The target is a CENP-V/GFA domain-containing protein from sordariomyceta.

Target sequence: MPSTRSEDWKSNPPYARPRDEPFTNTLRGSCHCGQVVYHLSRDRPLASKYCHCTDCQTLHGAPFQWAAIFEKHHVAFDRGVEGLAFYSAADKEPAHGLPCKVSCARCGSRIMDEGRNMVLLFPALVEFEGDEEVKANFAPEMHIFYTRRVVDITDGKPKWAGLNDKSELVGETR

Starting minibinder sequence: PKVPKESLDKVLQAATDDGGFEVMDLVDYIKDMDPDDPEYAEPAKEAIRRLIKYFKNKGGNPEAIAELEKLLDALN

Folding the sequences together gives this model.
């Protein structure tokens, strides 16, 4: 289903805590102005990547997007849900239609990309508070859509032309 | 009627400039569906229509669009 009913999504993760499992506040993230706050129930993403695709460059006004992948039930907003703005890149509509970009309506900070099962969080918003071991869990493991890069990055990580495992490696070895 | 995994892989392979998360999320949604569910066809067709719209809005990717249109027809 591309989207749920208009208001049902606010009752489900990450807009509410999961109903059927415990949730421990393990990491906190917030937007630049502070009105949006979320917690993660884990200190390690499922994957972390730099994406160089043109949508990432355009939507973020940046050379690439650093994204950490989490399942929705491991993320919970604790403040500011009413102040979120939504954008569906496929529809070019400012609406909650999955998948979509979620941002703070006040300061414009990009909060996440929300999918049906997963969210992409942007680790620059995560408060690591000097814990270098936890911060290292978020280090990018690879680059995707690297052919669209505007800058060469010599970090020794695999660089995929498109999606990992669906495209050719370019540049550095894995 | 079931969407073949190989056809979805061709869509992912054809998305060379863009659409990592957008395309992957919709592809994974289709892959996670139960094809024996009597309500399989309409959600699958809607996801395919969204993918077609996405690629058309980006311009290019004619192979991805052609494969998706074949899948849509097969589900009708």
């Amino acid at each position: 289903m591309p989207s749920t009913r208009s208001e049902d999504w606010k009752s489900n993760p990450p807009y509410a805590r999961p109903r059927d499992e415990p949730f421990t506040n393990t990491l906190r993230g917030s937007c630049h102005c502070g009105q949006v706050v979320y917690h993660l129930s884990r200190d390690r993403p499922l994957a972390s990547k730099y994406c160089h695709c043109t949508d990432c460059q355009t939507l973020h006004g940046a050379p690439f997007q650093w994204a950490a992948i989490f399942e929705k039930h491991h993320v919970a907003f604790d403040r500011g849900v009413e102040g979120l703005a939504f954008y569906s890149a496929a529809d070019k509509e400012p609406a909650h239609g999955l998948p979509c970009k979620v941002s703070c309506a006040r300061c414009g900070s990009r909060i996440m990309d929300e999918g049906r099962n997963m969210v992409l969080l942007f680790p620059a918003l995560v408060e690591f508070e000097g814990d270098e071991e936890v911060k290292a869990n978020f280090a990018p493991e690879m680059h995707i859509f690297y052919t669209r890069r505007v800058v060469d990055i010599t970090d020794g990580k695999p660089k995929w032309a498109g999606l990992n495992d669906k495209s050719e490696l370019v540049g550095e070895t894995r | 009627p079931k969407v073949p995994k190989e056809s979805l892989d061709k869509v992912l392979q054809a998305a060379t400039d863009d659409g990592g998360f957008e395309v992957m999320d919709l592809v994974d949604y289709i892959k996670d569906m139960d094809p024996d569910d009597p309500e399989y066809a309409e959600p699958a067709k809607e996801a395919i229509r969204r993918l077609i719209k996405y690629f058309k809005n980006k311009g290019g990717n004619p192979e991805a669009i052609a494969e998706l249109e074949k899948l849509l027809d097969a589900l009708n």

All structures and binding outcomes here are computed, not measured.

Problem: The first mutant changes the binder's F to W at position 21, M to D at 24, E to A at 46 and Y to S at 54. F21, in helix 2, rests against target P99, D113, E114, G115 and L120. Y54, in helix 3, hydrogen-bonds to target D55 and touches A90. The others make no lasting contact. What happens?

Solution: The predicted loss is large, with no reliable binding arrangement. W may be too bulky for the site, and S too short to replace Y, but their effects cannot be separated.

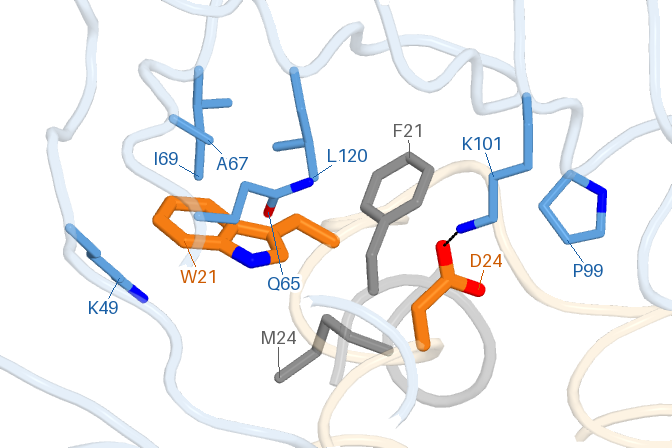
F to W at 21 and M to D at 24 near target K49, I69, P99 and L120, with old side chains gray, new ones orange and target residues blue. Only one of the repeated predictions is pictured each time, with dashes for its possible hydrogen bonds; the text goes by what most predictions agree on, which may be fewer bonds.

Problem: Binder D25, in helix 2, forms a salt bridge and hydrogen bond with target R116. Binder R50, in helix 3, pairs with target D91 and hydrogen-bonds to S88 and L98. What follows from D to G at position 25 and R to P at 50?

Solution: The pair is predicted to impair binding severely, leaving the binder's placement uncertain. Both charges disappear, and G and P tend to destabilize helices.

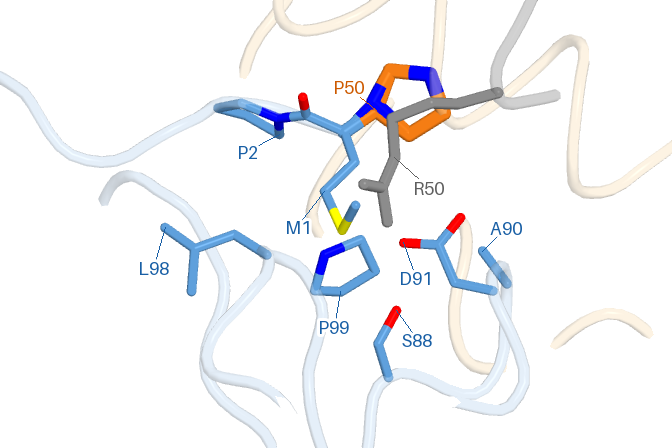
R to P at 50, with target S88, D91 and L98.

Problem: Binder D9, in helix 1, pairs with target K166, while F21 lies against target P99 and L120. How does D to K at position 9 fare alongside F to Y at 21?

Solution: Another large predicted loss, without a dependable complex. K probably repels K166, and Y may bury a hydroxyl unfavorably.

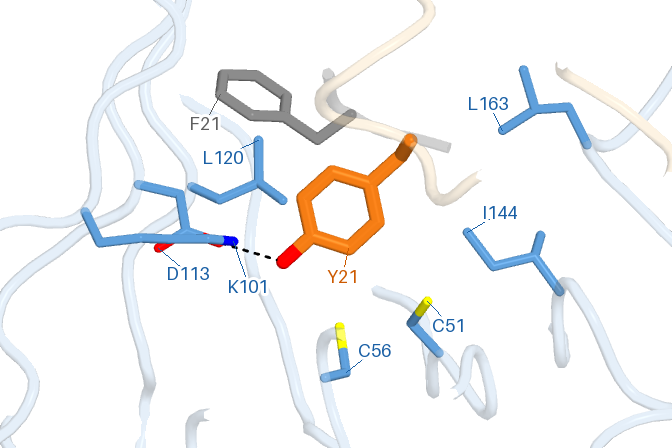
F to Y at 21, with target K101, D113 and L120.

Problem: Binder L12, in helix 1, touches target L163 and K166, whereas E46, in helix 3, has no regular partner. What about L to Y at position 12 and E to W at 46?

Solution: Predicted binding is essentially unchanged. Y12 keeps the same neighbors, suggesting room for a ring, and W46 reaches target P2. The starting design remains the baseline.

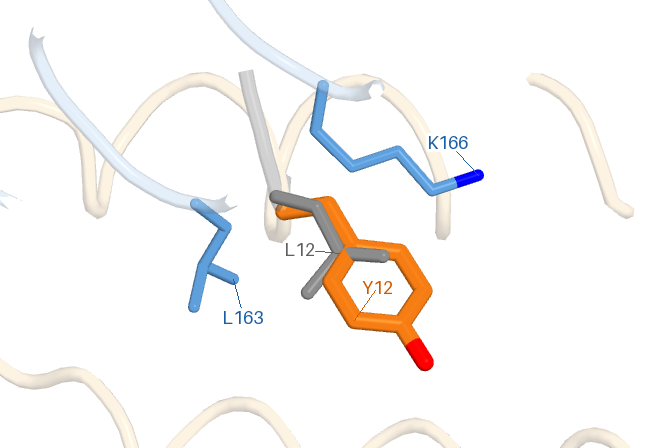
L to Y at 12, with target L163 and K166.

Problem: Binder E22, in helix 2, leans on target P99, and P43, in helix 3, has no stable contact. What comes of E to M at position 22 and P to D at 43?

Solution: These mutations are predicted to improve binding greatly, and this mutant becomes the baseline. M22 touches target A90 as well as P99, and D43 forms a salt bridge with target R5. An uncharged side chain plausibly suits that nonpolar patch better, though either mutation could drive the gain.

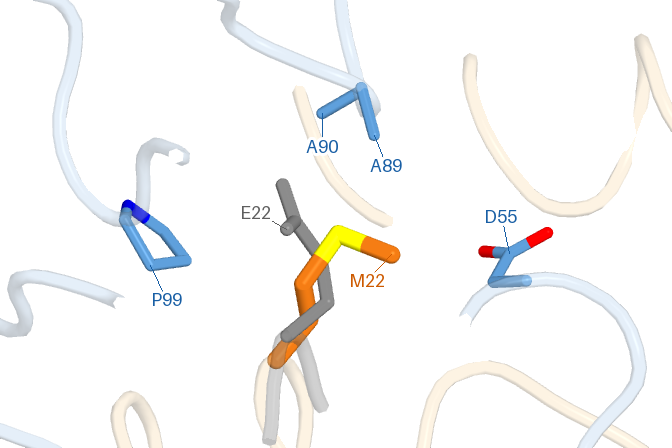
E to M at 22, with target A89, A90 and P99.

Problem: Binder F21 spans target P99, D113 through G115, and L120, and K58, in helix 3, pairs with target D55. What do F to L at position 21 and K to A at 58 do?

Solution: The result is a large predicted loss. L21 keeps L120 but otherwise meets target K49, I69 and I144. A58 makes no contact, and binder D25 loses its salt bridge to target R116. Both the ring and the charge pairs may matter.

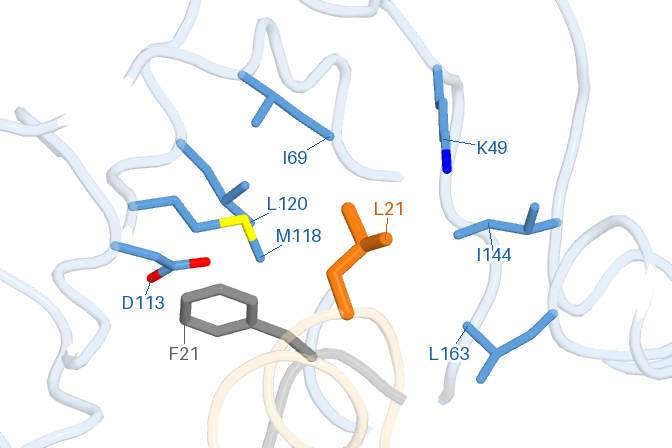
F to L at 21, with target K49, I69, L120 and I144.

Problem: In the loop before helix 2, binder A15 grazes target F145, and D17 grazes C53, F145 and R148. How does the binder respond to A to V at position 15 and D to I at 17?

Solution: A predicted loss follows. The backbone of I17 hydrogen-bonds to target R148, but the binder shifts, parting its D9 from target K166 and its L12 from L163. Branched side chains may fit this loop poorly.

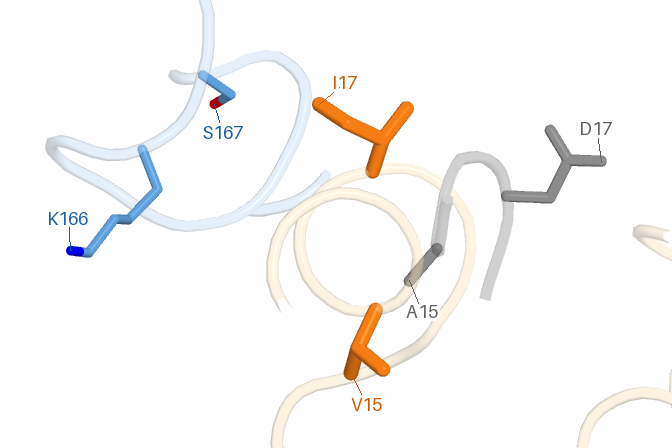
D to I at 17 and A to V at 15, with target K166 and S167 and the old binder laid onto the new pose.

Problem: This mutant has D to N at position 17, D to F at 25, D to S at 32 and N to I at 57. Binder D17 lies lightly against target R148, D25 pairs with R116, D32 in helix 2 hydrogen-bonds to N117, and N57 in helix 3 brushes A90. What is the net effect?

Solution: The combination is predicted to impair binding. N17 hydrogen-bonds to target R148, but S32 loses the bond to N117. F25 abandons R116 for the surface that binder F21 uses, and F21 loses P99. The extra nonpolar contact apparently fails to repay these losses.

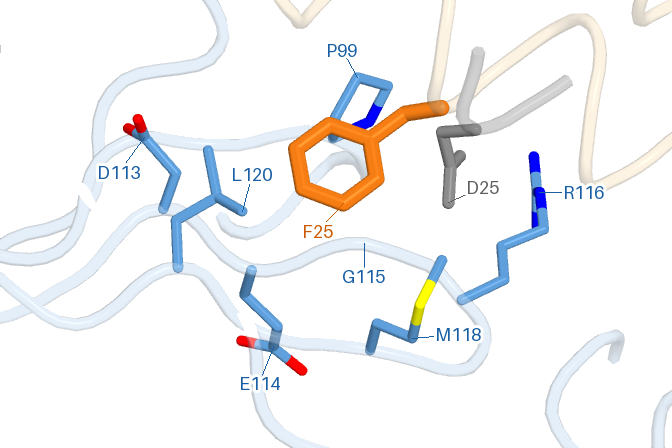
D to F at 25, with target P99, G115, R116 and L120.

Problem: In helix 3, binder A47 skims target R116, while Y54 hydrogen-bonds to target D55 and touches A89 and A90. What results from A to K at position 47 and Y to F at 54?

Solution: The predicted loss is severe, and no trustworthy complex emerges. F lacks the hydroxyl that bonds to D55, and K may repel R116. Either could be responsible.

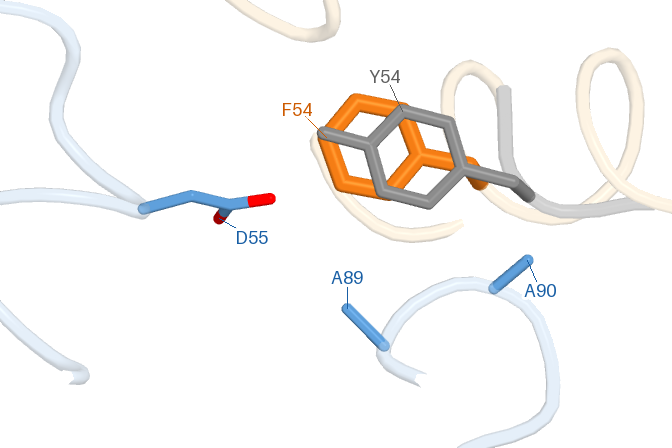
Y to F at 54, with target D55, A89 and A90.

Problem: Binder D9 pairs with target K166, and F21 covers the patch between target P99 and L120. What about D to N at position 9 with F to L at 21?

Solution: This too is predicted to impair binding. N9 only grazes K166, and L21 retains just P99 and D113. Every replacement of F21 so far accompanies a loss, suggesting a close fit for its ring, although none is tested alone.

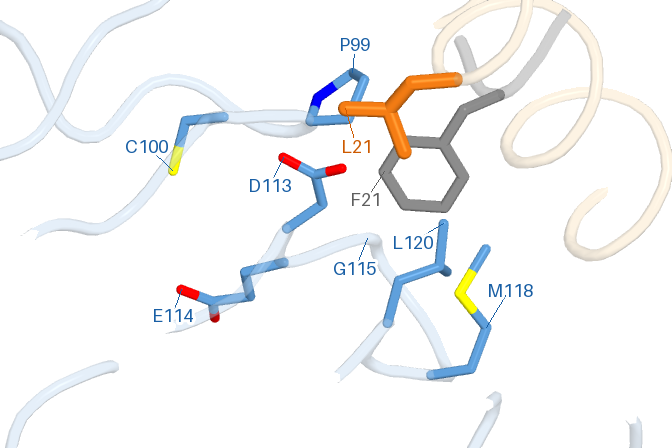
F to L at 21, with target P99, D113 and L120.

Problem: Binder L12 contacts target L163 and K166, and D17 sits at the edge of target R148. How do L to F at position 12 and D to M at 17 compare?

Solution: They bring a predicted loss. F12 keeps its partners and M17 settles against R148, while binder Q13 loses target K166. These contacts explain little. Since Y is tolerated at 12, and all replacements of D17 accompany losses, removing the acid is the likelier cause.

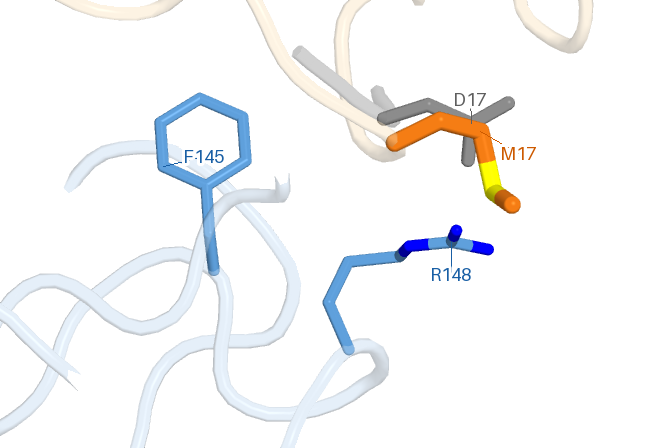
D to M at 17, with target F145 and R148.

Problem: Binder Q13, in helix 1, touches target K166. R50 pairs with target D91, touches G97 and hydrogen-bonds to S88 and L98. What happens with Q to A at position 13 and R to K at 50?

Solution: The mutant is predicted to impair binding. A13 loses contact, and K50 keeps only the bond to the L98 backbone. Despite the same charge, K probably cannot span as many partners as the forked end of R.

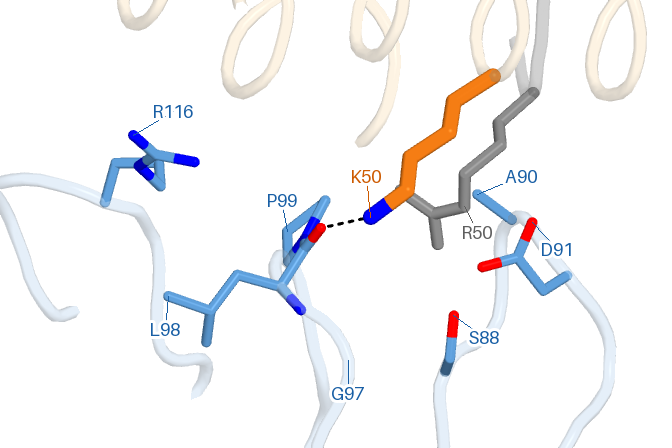
R to K at 50, with target S88, D91 and L98.

Problem: Consider T to I at position 16, D to Q at 18, D to E at 25 and E to I at 39. In the binder's loop, T16 brushes target F145 and A161, and D18 hydrogen-bonds to T54 and the D55 backbone. D25 pairs with target R116, and E39, in helix 3, skims S3 and T4. What is the outcome?

Solution: A large predicted loss, with no credible placement of the binder. The polar contacts at 18 and 25 may depend on the short reach of D, but four simultaneous mutations obscure the cause.

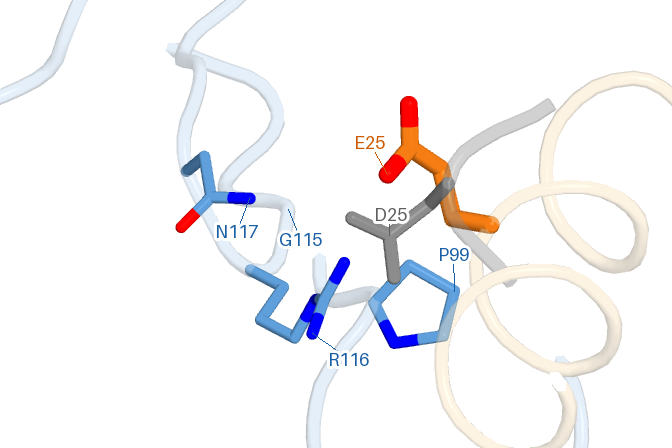
D to E at 25, with target G115, R116 and N117.

Problem: Binder G20, in helix 2, lies lightly against target F145 and L163. Y40 and A41 in helix 3, and A64 in helix 4, make no lasting target contact. What follows from G to A at position 20, Y to L at 40, A to V at 41 and A to L at 64?

Solution: This is a predicted gain, and the mutant becomes the baseline. A20 rests on target F145, while the other new residues stay off the interface. Binder F21, M22 and M24 gain target M118, A89 and L163 respectively, although R50 loses its hydrogen bonds to S88 and L98. The added methyl may fill a gap and steady the helix, but the distant mutations could also contribute.

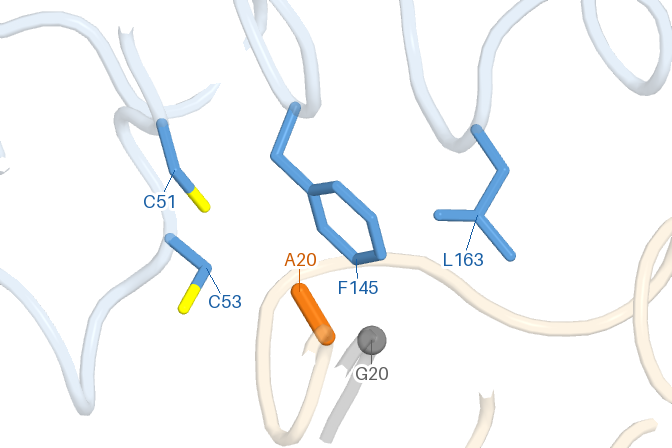
G to A at 20, with target F145 and L163.

Problem: Binder M24, in helix 2, now touches target L163, and Y54 still hydrogen-bonds to target D55. What do M to A at position 24 and Y to E at 54 bring?

Solution: They are predicted to impair binding sharply. The binder shifts, A24 loses L163, and E54 puts a negative charge beside D55. Repulsion is plausible, and the earlier S and F mutants also fit a need for both the ring and hydroxyl of Y.

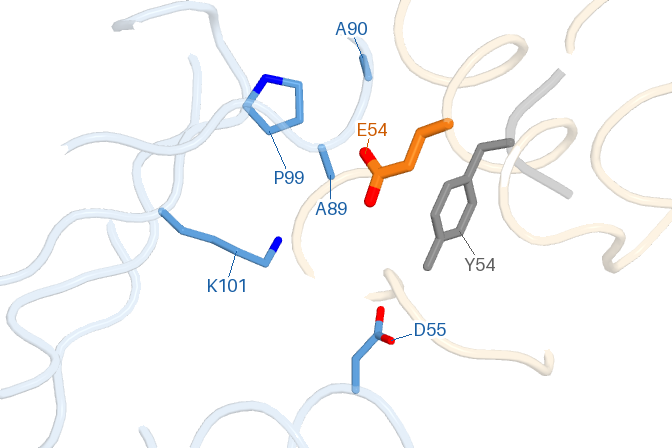
Y to E at 54, with target D55, A89 and A90.

Problem: Take Q to R at position 13, A to V at 15, D to H at 18 and L to I at 40. Binder Q13 touches target K166, A15 skims F145, G162 and L163, and D18 lies against T54 and the like-charged D55. L40 is off the interface. How does this mutant fare?

Solution: The outcome is a predicted loss. H18 hydrogen-bonds to target D55, but R13 brings a positive charge near K166. The binder shifts, and V15 contacts target F145 while binder A20 loses it, so V may be crowding the site.

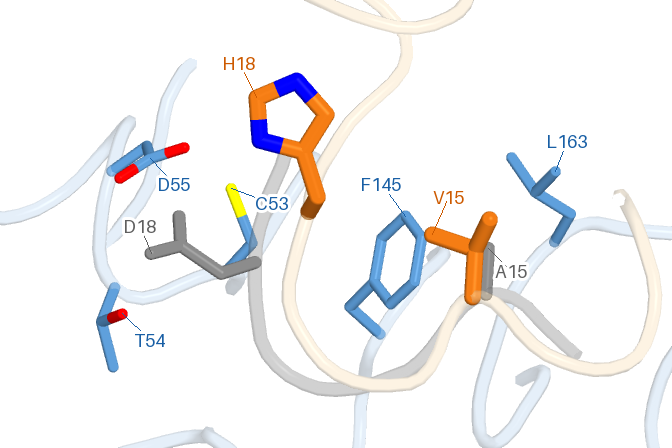
D to H at 18 and A to V at 15, with target T54, D55 and F145.

The best design is therefore the fourteenth mutant, a large predicted gain over the start, with a confidently modelled interface. It carries E to M at position 22 and P to D at 43, plus G to A at 20, Y to L at 40, A to V at 41 and A to L at 64.

Final sequence: PKVPKESLDKVLQAATDDGAFMVMDLVDYIKDMDPDDPELVEDAKEAIRRLIKYFKNKGGNPELIAELEKLLDALN

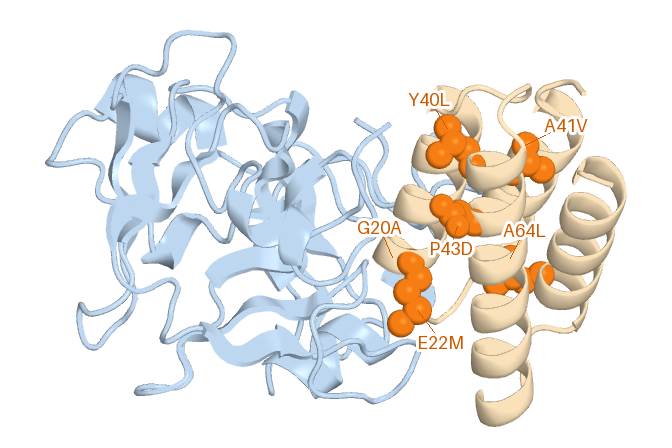
The final complex, with the target pale blue, the binder pale orange and side chains that differ from the start as orange spheres.

What does this target want? Mutations always come in groups here, so individual preferences are inferences. The predictions favor a nonpolar center on binder helix 2: F21 against target P99, M118 and L120, a small A20 against F145, M22 against A89 and A90, and M24 against L163, which L12 also touches. Around it they favor complementary charges, with binder D9 facing target K166, D25 facing R116, R50 facing D91 and K58 facing D55. Binder Y54 offers a ring to target A90 and a hydroxyl to D55, and the loop fares best with A15, D17 and D18.

The predictions argue against resizing F21, replacing Y54, breaking those charge pairs, enlarging A15, or adding positive charge near target K166 or negative charge near D55.